Side chains at the interface of a minibinder and PANL56

The target is the protein PANL56. Its binding site combines a beta strand, whose backbone is available for pairing, with a neighbouring helix and the loops around them. The binder is a minibinder of 65 residues. Nothing here is measured in a laboratory: both the structures and the effect of each edit are computed.

Target sequence: MSGTRPRPRTLPHTDKSMYKYSLRRDIFVLTIKLMELEYDPNKRDKTLTERGLDFARAVEVFAGHHFTLEDTREDYVESRYITVGTLDGRMIVMVWTPRGEARRIISMRKANDREQARYAHRLG

Starting binder sequence: NMTLEEALKELERELKKHPFSEKNKEKVIEEWVKQAAVIQERFGPGELTITMRKDGSVKAKFEPQ

Folding the sequences together gives this model.
Amino acid sequence: MSGTRPRPRTLPHTDKSMYKYSLRRDIFVLTIKLMELEYDPNKRDKTLTERGLDFARAVEVFAGHHFTLEDTREDYVESRYITVGTLDGRMIVMVWTPRGEARRIISMRKANDREQARYAHRLG
Amino acid sequence: NMTLEEALKELERELKKHPFSEKNKEKVIEEWVKQAAVIQERFGPGELTITMRKDGSVKAKFEPQ
């Protein structure tokens, strides 16, 4: 009977399309694909002022531990997605839509207490 | 305005403060992505490659899209 072999720890619910890494012979290489973002600059400014959240930092949310759901709350003309992730250690909720190779950020907010309790286990 | 070369050198200095180890790789990657987002804000989309050696030396290279 072979001894217990630890299972490799998987990154919980991370979209790995943003980065890859290798460790060989004590050389660590991290390659990050910095995706293009779109957004309404007035809405970016308002959200930053009122909520302290900057749409431009969405790439950090996508690169960290997160999960994404399709937003079916309405019959939207275009597909919308809801990403739950973190920014500066805070759980945040972000709505976005694809625009070619870019992602258009529609909104960004802090998760409320109910969402934090519900989703914490999915972020690791 | 800072040039790309100057920004990459500053990035290298900042990344040295967060050395990689197998134990802390996820936290280090998150911090390194945070620092890398500054590159996107100033220089647009592209691919950033960061190499760290055992002695703690760091080299950053950015290839614009």
């Amino acid at each position: 009977m072979s001894g217990t072999r630890p299972r490799p720890r998987t990154l919980p619910h991370t979209d790995k399309s943003m980065y890859k890494y290798s460790l060989r012979r004590d050389i660590f290489v991290l390659t990050i694909k910095l995706m293009e973002l779109e957004y309404d600059p007035n809405k970016r400014d308002k959200t930053l002022t009122e909520r302290g959240l900057d749409f431009a930092r969405a790439v950090e949310v996508f690169a960290g531990h997160h999960f994404t759901l399709e937003d079916t709350r309405e019959d939207y003309v275009e597909s919308r997605y809801i990403t739950v992730g973190t920014l500066d250690g805070r759980m945040i909720v972000m709505v976005w839509t694809p625009r070619g190779e870019a992602r258009r950020i529609i909104s960004m907010r802090k998760a409320n207490d109910r969402e934090q309790a519900r989703y914490a286990h999915r972020l690791g | 305005n800072m040039t790309l070369e100057e920004a990459l050198k500053e990035l290298e200095r900042e990344l040295k403060k967060h050395p990689f180890s197998e134990k802390n790789k996820e936290k280090v990657i998150e911090e390194w992505v945070k620092q890398a987002a500054v590159i996107q804000e100033r220089f647009g989309p592209g691919e950033l490659t960061i190499t760290m050696r055992k002695d703690g030396s760091v080299k950053a290279k950015f290839e614009p899209q």

The binder's first strand pairs with the target through backbone hydrogen bonds, from binder G46, L48, I50 and M52 to target L34, I32, L30 and F28, respectively. Its second helix lies across the nonpolar side chains of that target strand and reaches the target helix near E60. Each mutant is made from, and compared with, the best design so far, called the reference.

In the presence of K25F, predicted binding appears essentially unaffected. Binder K25, in the second helix, hydrogen bonds to target Y21, whereas phenylalanine rests against target Y21 and F28. Aromatic packing may roughly repay the lost hydrogen bond. The starting design remains the reference.

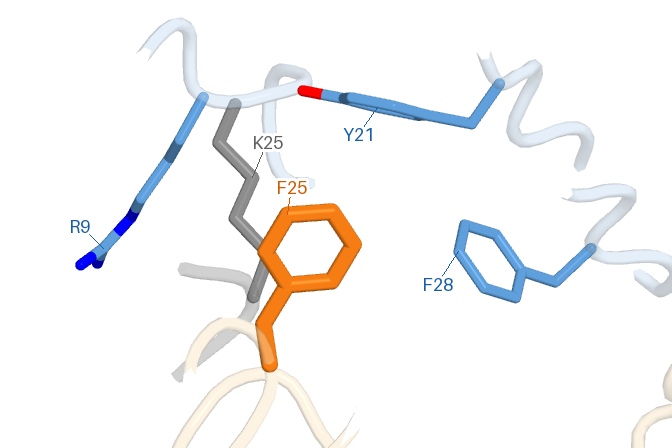
K25F beside target R9, Y21 and F28, with the old side chain gray, the new one orange and target residues blue. Each close-up shows one of several predicted models, with close polar atoms joined by dashes; the text goes by what most predictions agree on, which may be fewer bonds.

In the K25R+K34E mutant, predicted recognition of the target is far poorer, and the binder cannot be placed reliably. In the reference, binder K34 lies near target R57 and E60 and forms a salt bridge with target D88. Glutamate there could repel the acidic residues, but its effect cannot be separated from that of K25R. Neither edit is kept.

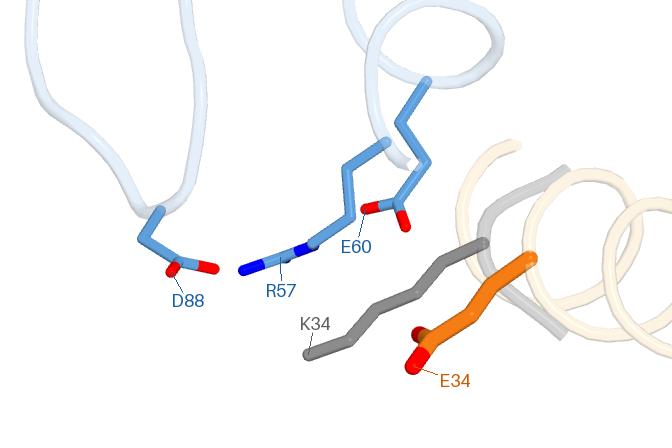
K34E with target R57, E60 and D88.

Following E41R, the binder is predicted to bind more strongly. The old glutamate, in the second helix, forms a salt bridge with target R44, and the arginine forms one with target E60 instead. The new pairing apparently outweighs the cost of approaching the positive target R57. Binder V33, A37 and I50 also gain packing against target Y19, V59 and L30, respectively. This mutant becomes the reference.

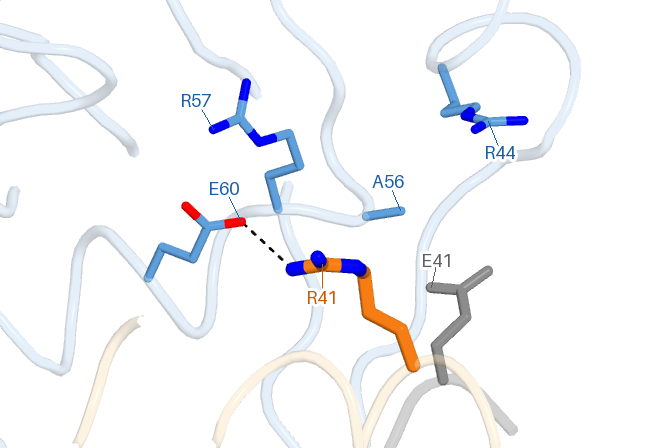
E41R with target R44, A56, R57 and E60.

The Q40R+L48F mutant is computed to be a worse binder than the reference. Like the glutamine it replaces in the helix, binder R40 touches target L34 and hydrogen bonds to the backbone of target M35, but it loses contact with target V59. Binder F48 retains the strand's backbone bond to target I32 and adds packing there. Either larger side chain might fit less well, and both are discarded.

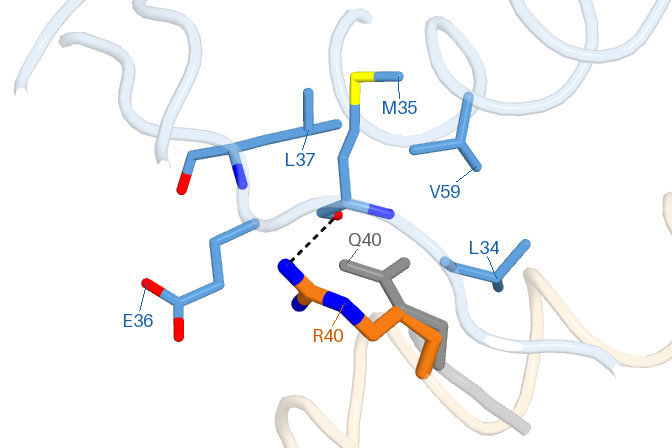
Q40R with target L34, M35 and V59.

Q40I+Q65K appears to impair predicted binding. Binder I40 still touches target L34, but loses target V59 and has no side-chain donor for the backbone of target M35. At the binder's C terminus, K65 gains a salt bridge with target E36, while in the strand, binder I50 stops packing against target L30. The losses plausibly outweigh a charge pair at a chain end, and the reference stands.

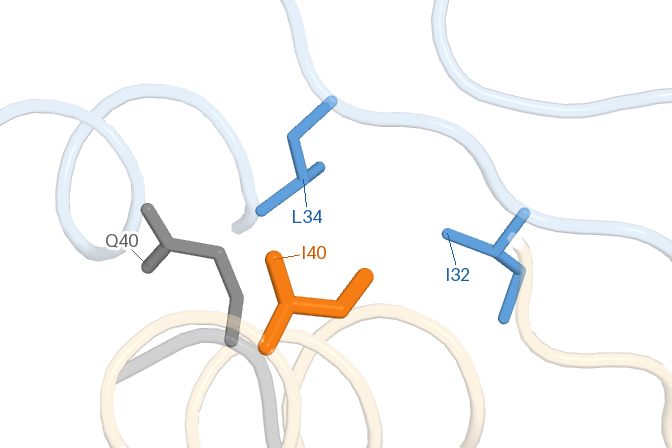
Q40I with target I32 and L34, the old binder laid onto the new pose.

According to the structural model, Q35H+A60V increases binding. Binder position 35 is in the second helix and position 60 in the second strand, and neither touches the target consistently before or after. The contacts do not explain the gain. Both edits join E41R in the reference.

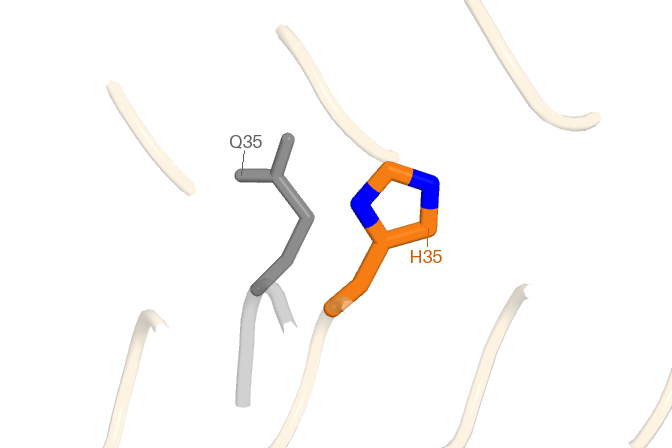
Q35H, with no target residue near enough to be drawn.

In the presence of E30D+E47D, predicted binding appears greatly diminished. Each edit keeps the charge but shortens the side chain by a carbon. In the binder's helix, position 30 trades its hydrogen bond and packing with target H65 for packing with target H13 and hydrogen bonds to target T14. In the strand, position 47 shifts from target T31 to K33. Reach seems to matter at one or both positions, and the glutamates stay.

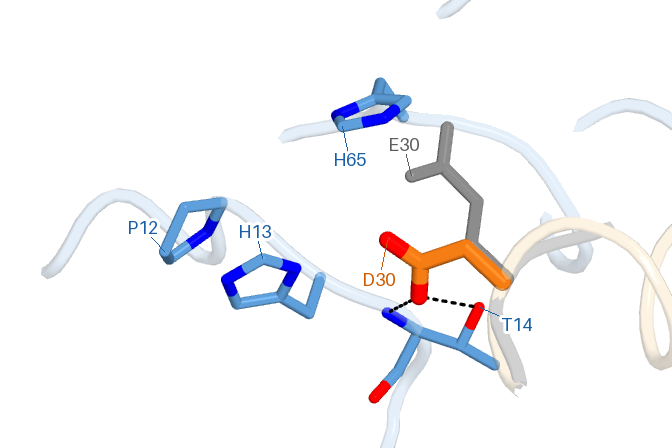
E30D with target P12, H13, T14 and H65.

In the K25P mutant, modelled recognition of the target is poorer. Proline cannot make the lysine's hydrogen bond to target Y21 and only grazes that residue. Binder I29 gains contact with target F28, but packing is lost elsewhere, including that of binder L48 against target I32. Proline's constrained backbone may alter how the helix sits. The reference is unchanged.

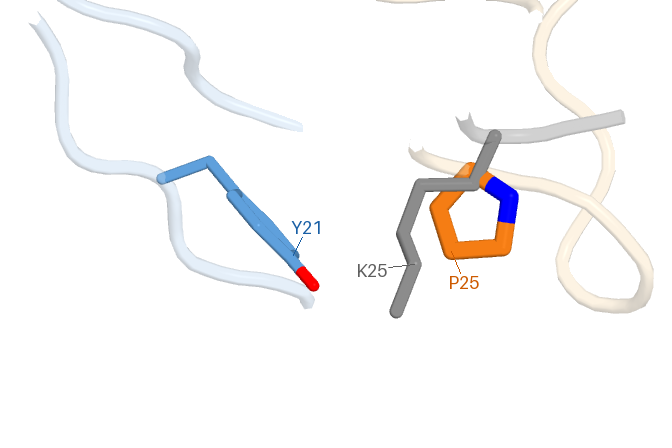
K25P with target Y21, the old binder laid onto the new pose.

Following N1Q+V33I, the binder is expected to bind more weakly. Binder position 1 makes no lasting target contact in either form. Binder V33 points from the helix toward target T14, Y19, I32 and A63, and isoleucine keeps all of these but T14. Binder A37, R41 and L48 also lose packing, which suggests that the extra bulk shifts the fit. The reference stays as it is.

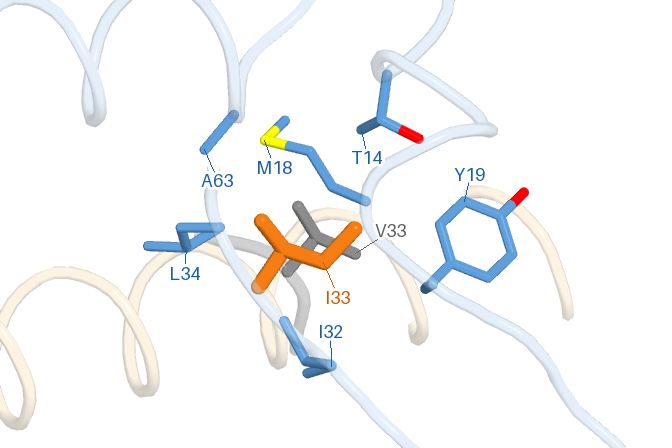
V33I with target T14, Y19, I32 and A63.

The V33I mutant, with no accompanying edit, is also a worse predicted binder than the reference. Contact with target T14 is again lost, while binder E30 parts from target H65 and binder A37 from target V59. In this background, the added carbon is enough to cause a decline without N1Q. The reference retains valine.

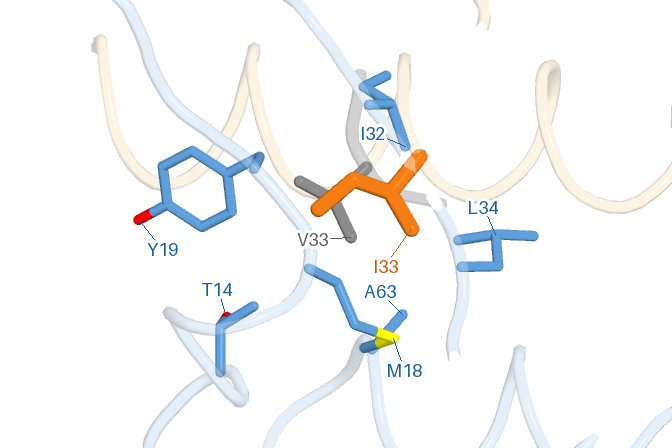
V33I with target T14, M18, Y19, I32, L34 and A63.

V33T appears to impair modelled binding. Threonine has nearly the shape of valine but replaces a methyl with a hydroxyl. It keeps target T14, I32 and A63 and loses target Y19, so a polar group probably suits this largely nonpolar patch less well. The edit is dropped.

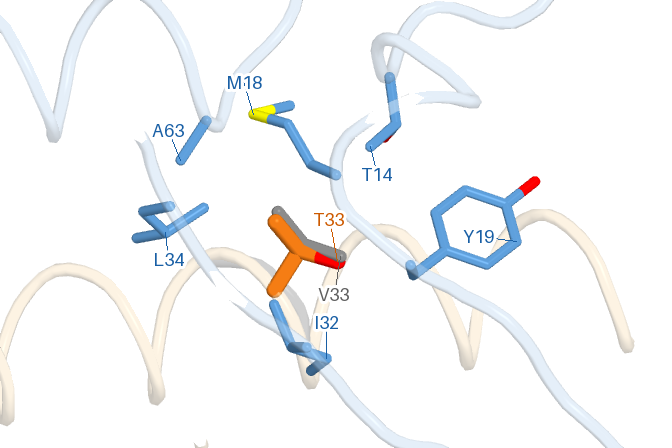
V33T with target T14, Y19, I32 and A63.

According to the structural model, V33L sharply decreases binding. Leucine keeps target T14, Y19 and I32 but loses A63 on the target helix. It branches farther from the backbone than valine does, suggesting that shape matters here as well as nonpolar character. It is not carried forward.

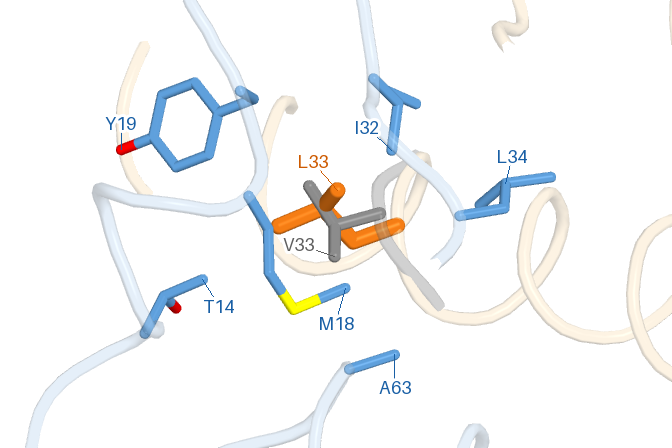
V33L with target T14, Y19, I32 and A63.

In the presence of I50N, computed binding appears much diminished, and no dependable arrangement of the complex emerges. In the reference, binder I50 meets target L30 through both a backbone hydrogen bond and side-chain packing. Asparagine could in principle keep the backbone bond, so the likely problem is a polar amide against a nonpolar surface, perhaps along with its lower preference for strands. Isoleucine stays.

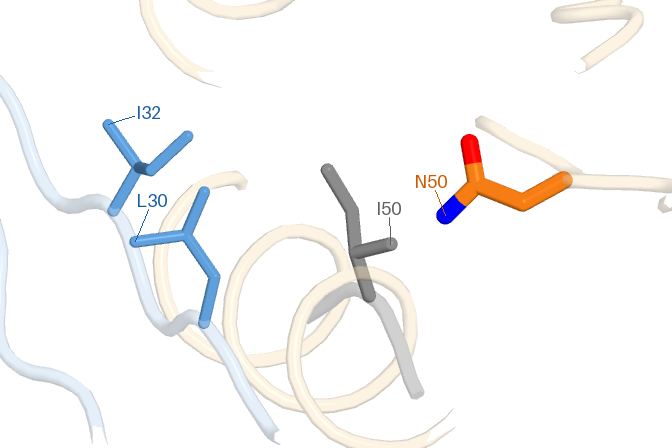
I50N with target L30 and I32, the mutant laid onto the earlier design's pose.

In the K25E mutant, predicted recognition is far poorer. Glutamate preserves both the hydrogen bond and the packing with target Y21, so the local contacts do not explain the drop. Farther along the helix, binder E30, V33 and A37 lose packing with target H65, T14 and V59, respectively. The charge reversal may disturb the helix's placement, and it is not kept.

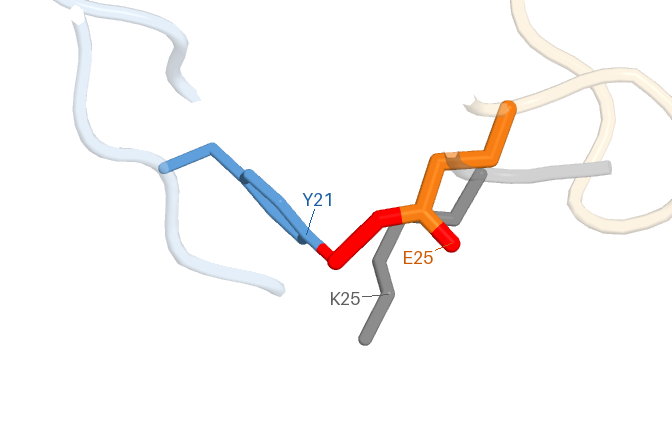
K25E with target Y21.

Following N1Q+K25P+V33I, the binder is predicted to bind more strongly, although K25P and N1Q+V33I each do worse against the same reference. Binder Q1 has no stable target contact, and P25 only brushes target Y21. Binder I33, however, now reaches target E60 as well as Y19, I32 and A63. Binder I29 gains target F28, and binder K34 forms a salt bridge with target D88 while nearing target R57. Meanwhile, binder E30 loses target H65 and binder A36 loses target I32. The edits may together let the helix settle differently, and no single one can take the credit. All three enter the reference.

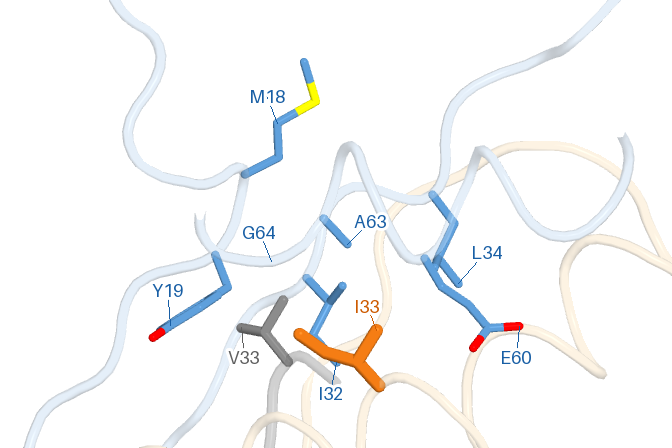
V33I with target Y19, I32, E60 and A63.

The F20I+I33F+M52N mutant is computed to be a far worse binder than the reference. In a binder loop, I20 keeps target F28 but loses target L23. Binder F33 gains target M18 and V59 while losing E60, and binder N52 keeps its backbone bond to target F28 and adds packing there. New contacts evidently do not guarantee a better fit. Lost aromatic packing, crowding or added polarity could each be responsible, and the mutant is set aside.

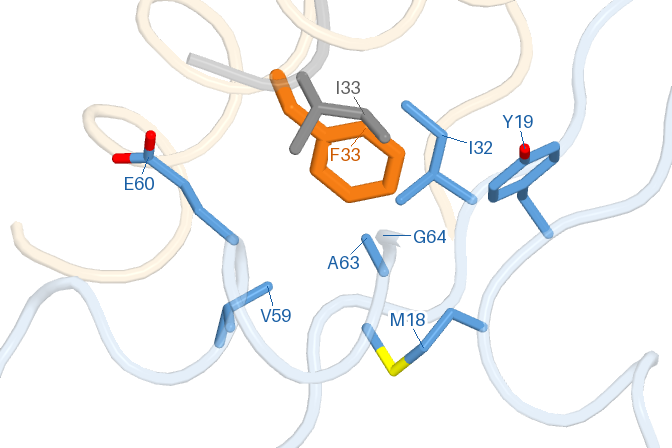
I33F with target M18, Y19, I32, V59, E60 and A63.

I29V+I50V appears to impair predicted binding severely. Each edit removes a carbon from a nonpolar side chain. Binder V29 no longer reaches target F28, and binder V50 keeps its backbone bond to target L30 but loses the packing. Binder W32 also parts from target F28, although binder V28 gains contact with it. The shorter side chains probably leave this patch underfilled, though their shares are unknown. Both isoleucines stay.

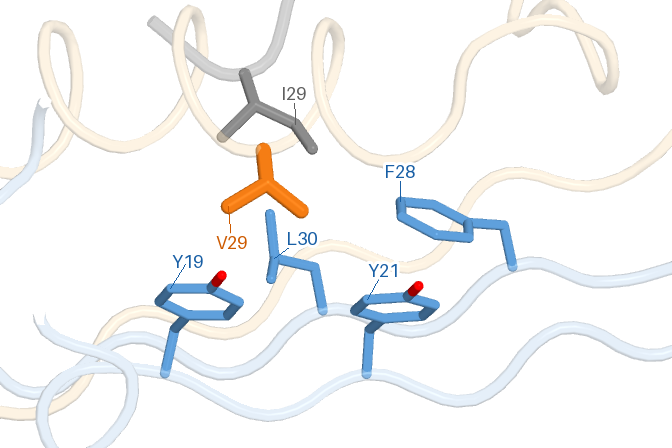
I29V with target Y19, Y21, F28 and L30.

According to the structural model, E22V+R41V greatly decreases binding, leaving the binder's placement uncertain. In the reference, the binder's loop residue E22 rests against target L23, and binder R41 pairs with target E60. Valine cannot form that salt bridge, which is a plausible cause, but E22V may contribute too. Neither edit is kept.

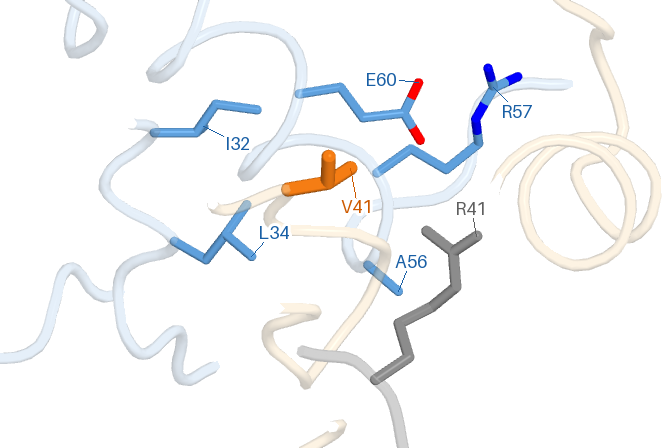
R41V with target A56, R57 and E60, the mutant laid onto the earlier design's pose.

The best design overall carries N1Q+K25P+V33I+Q35H+E41R+A60V. It is predicted to bind far better than the starting design, and its interface is modelled with confidence.

Final binder sequence: QMTLEEALKELERELKKHPFSEKNPEKVIEEWIKHAAVIQRRFGPGELTITMRKDGSVKVKFEPQ

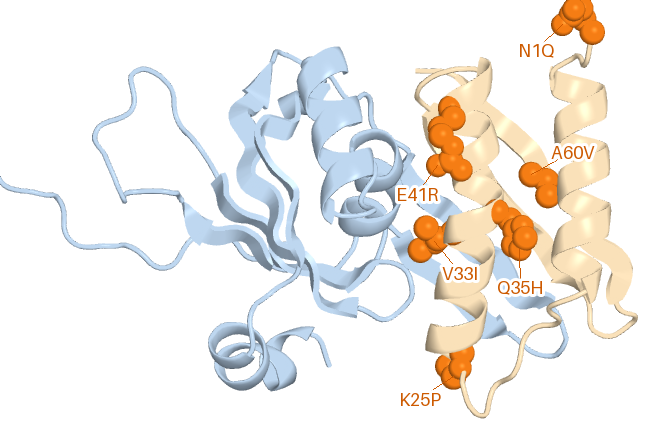
The final complex, with the target pale blue, the binder pale orange and side chains that differ from the start as orange spheres.

Against this target, the predictions favor a binder strand that pairs through the backbone at positions 46, 48, 50 and 52, with nonpolar side chains covering the surface around target F28 and L30. Binder F20, I29, W32 and I50 provide that cover. Asparagine at 50 is strongly disfavored, as is shortening 29 and 50 together. Binder position 33 does best with a nonpolar, beta-branched residue: valine alongside N1 and K25, or isoleucine alongside Q1 and P25. Threonine and especially leucine fare worse than valine.

Around this core, the predictions favor arginine at binder position 41, paired with target E60. They also support keeping binder Q40 against the backbone of target M35 and binder K34 near target D88, although those positions change only in company with other edits. They argue against glutamate at binder position 25 and against shortening binder E30 and E47 together. Finally, they favor judging edits in combination, since changes that lower predicted binding separately can raise it together.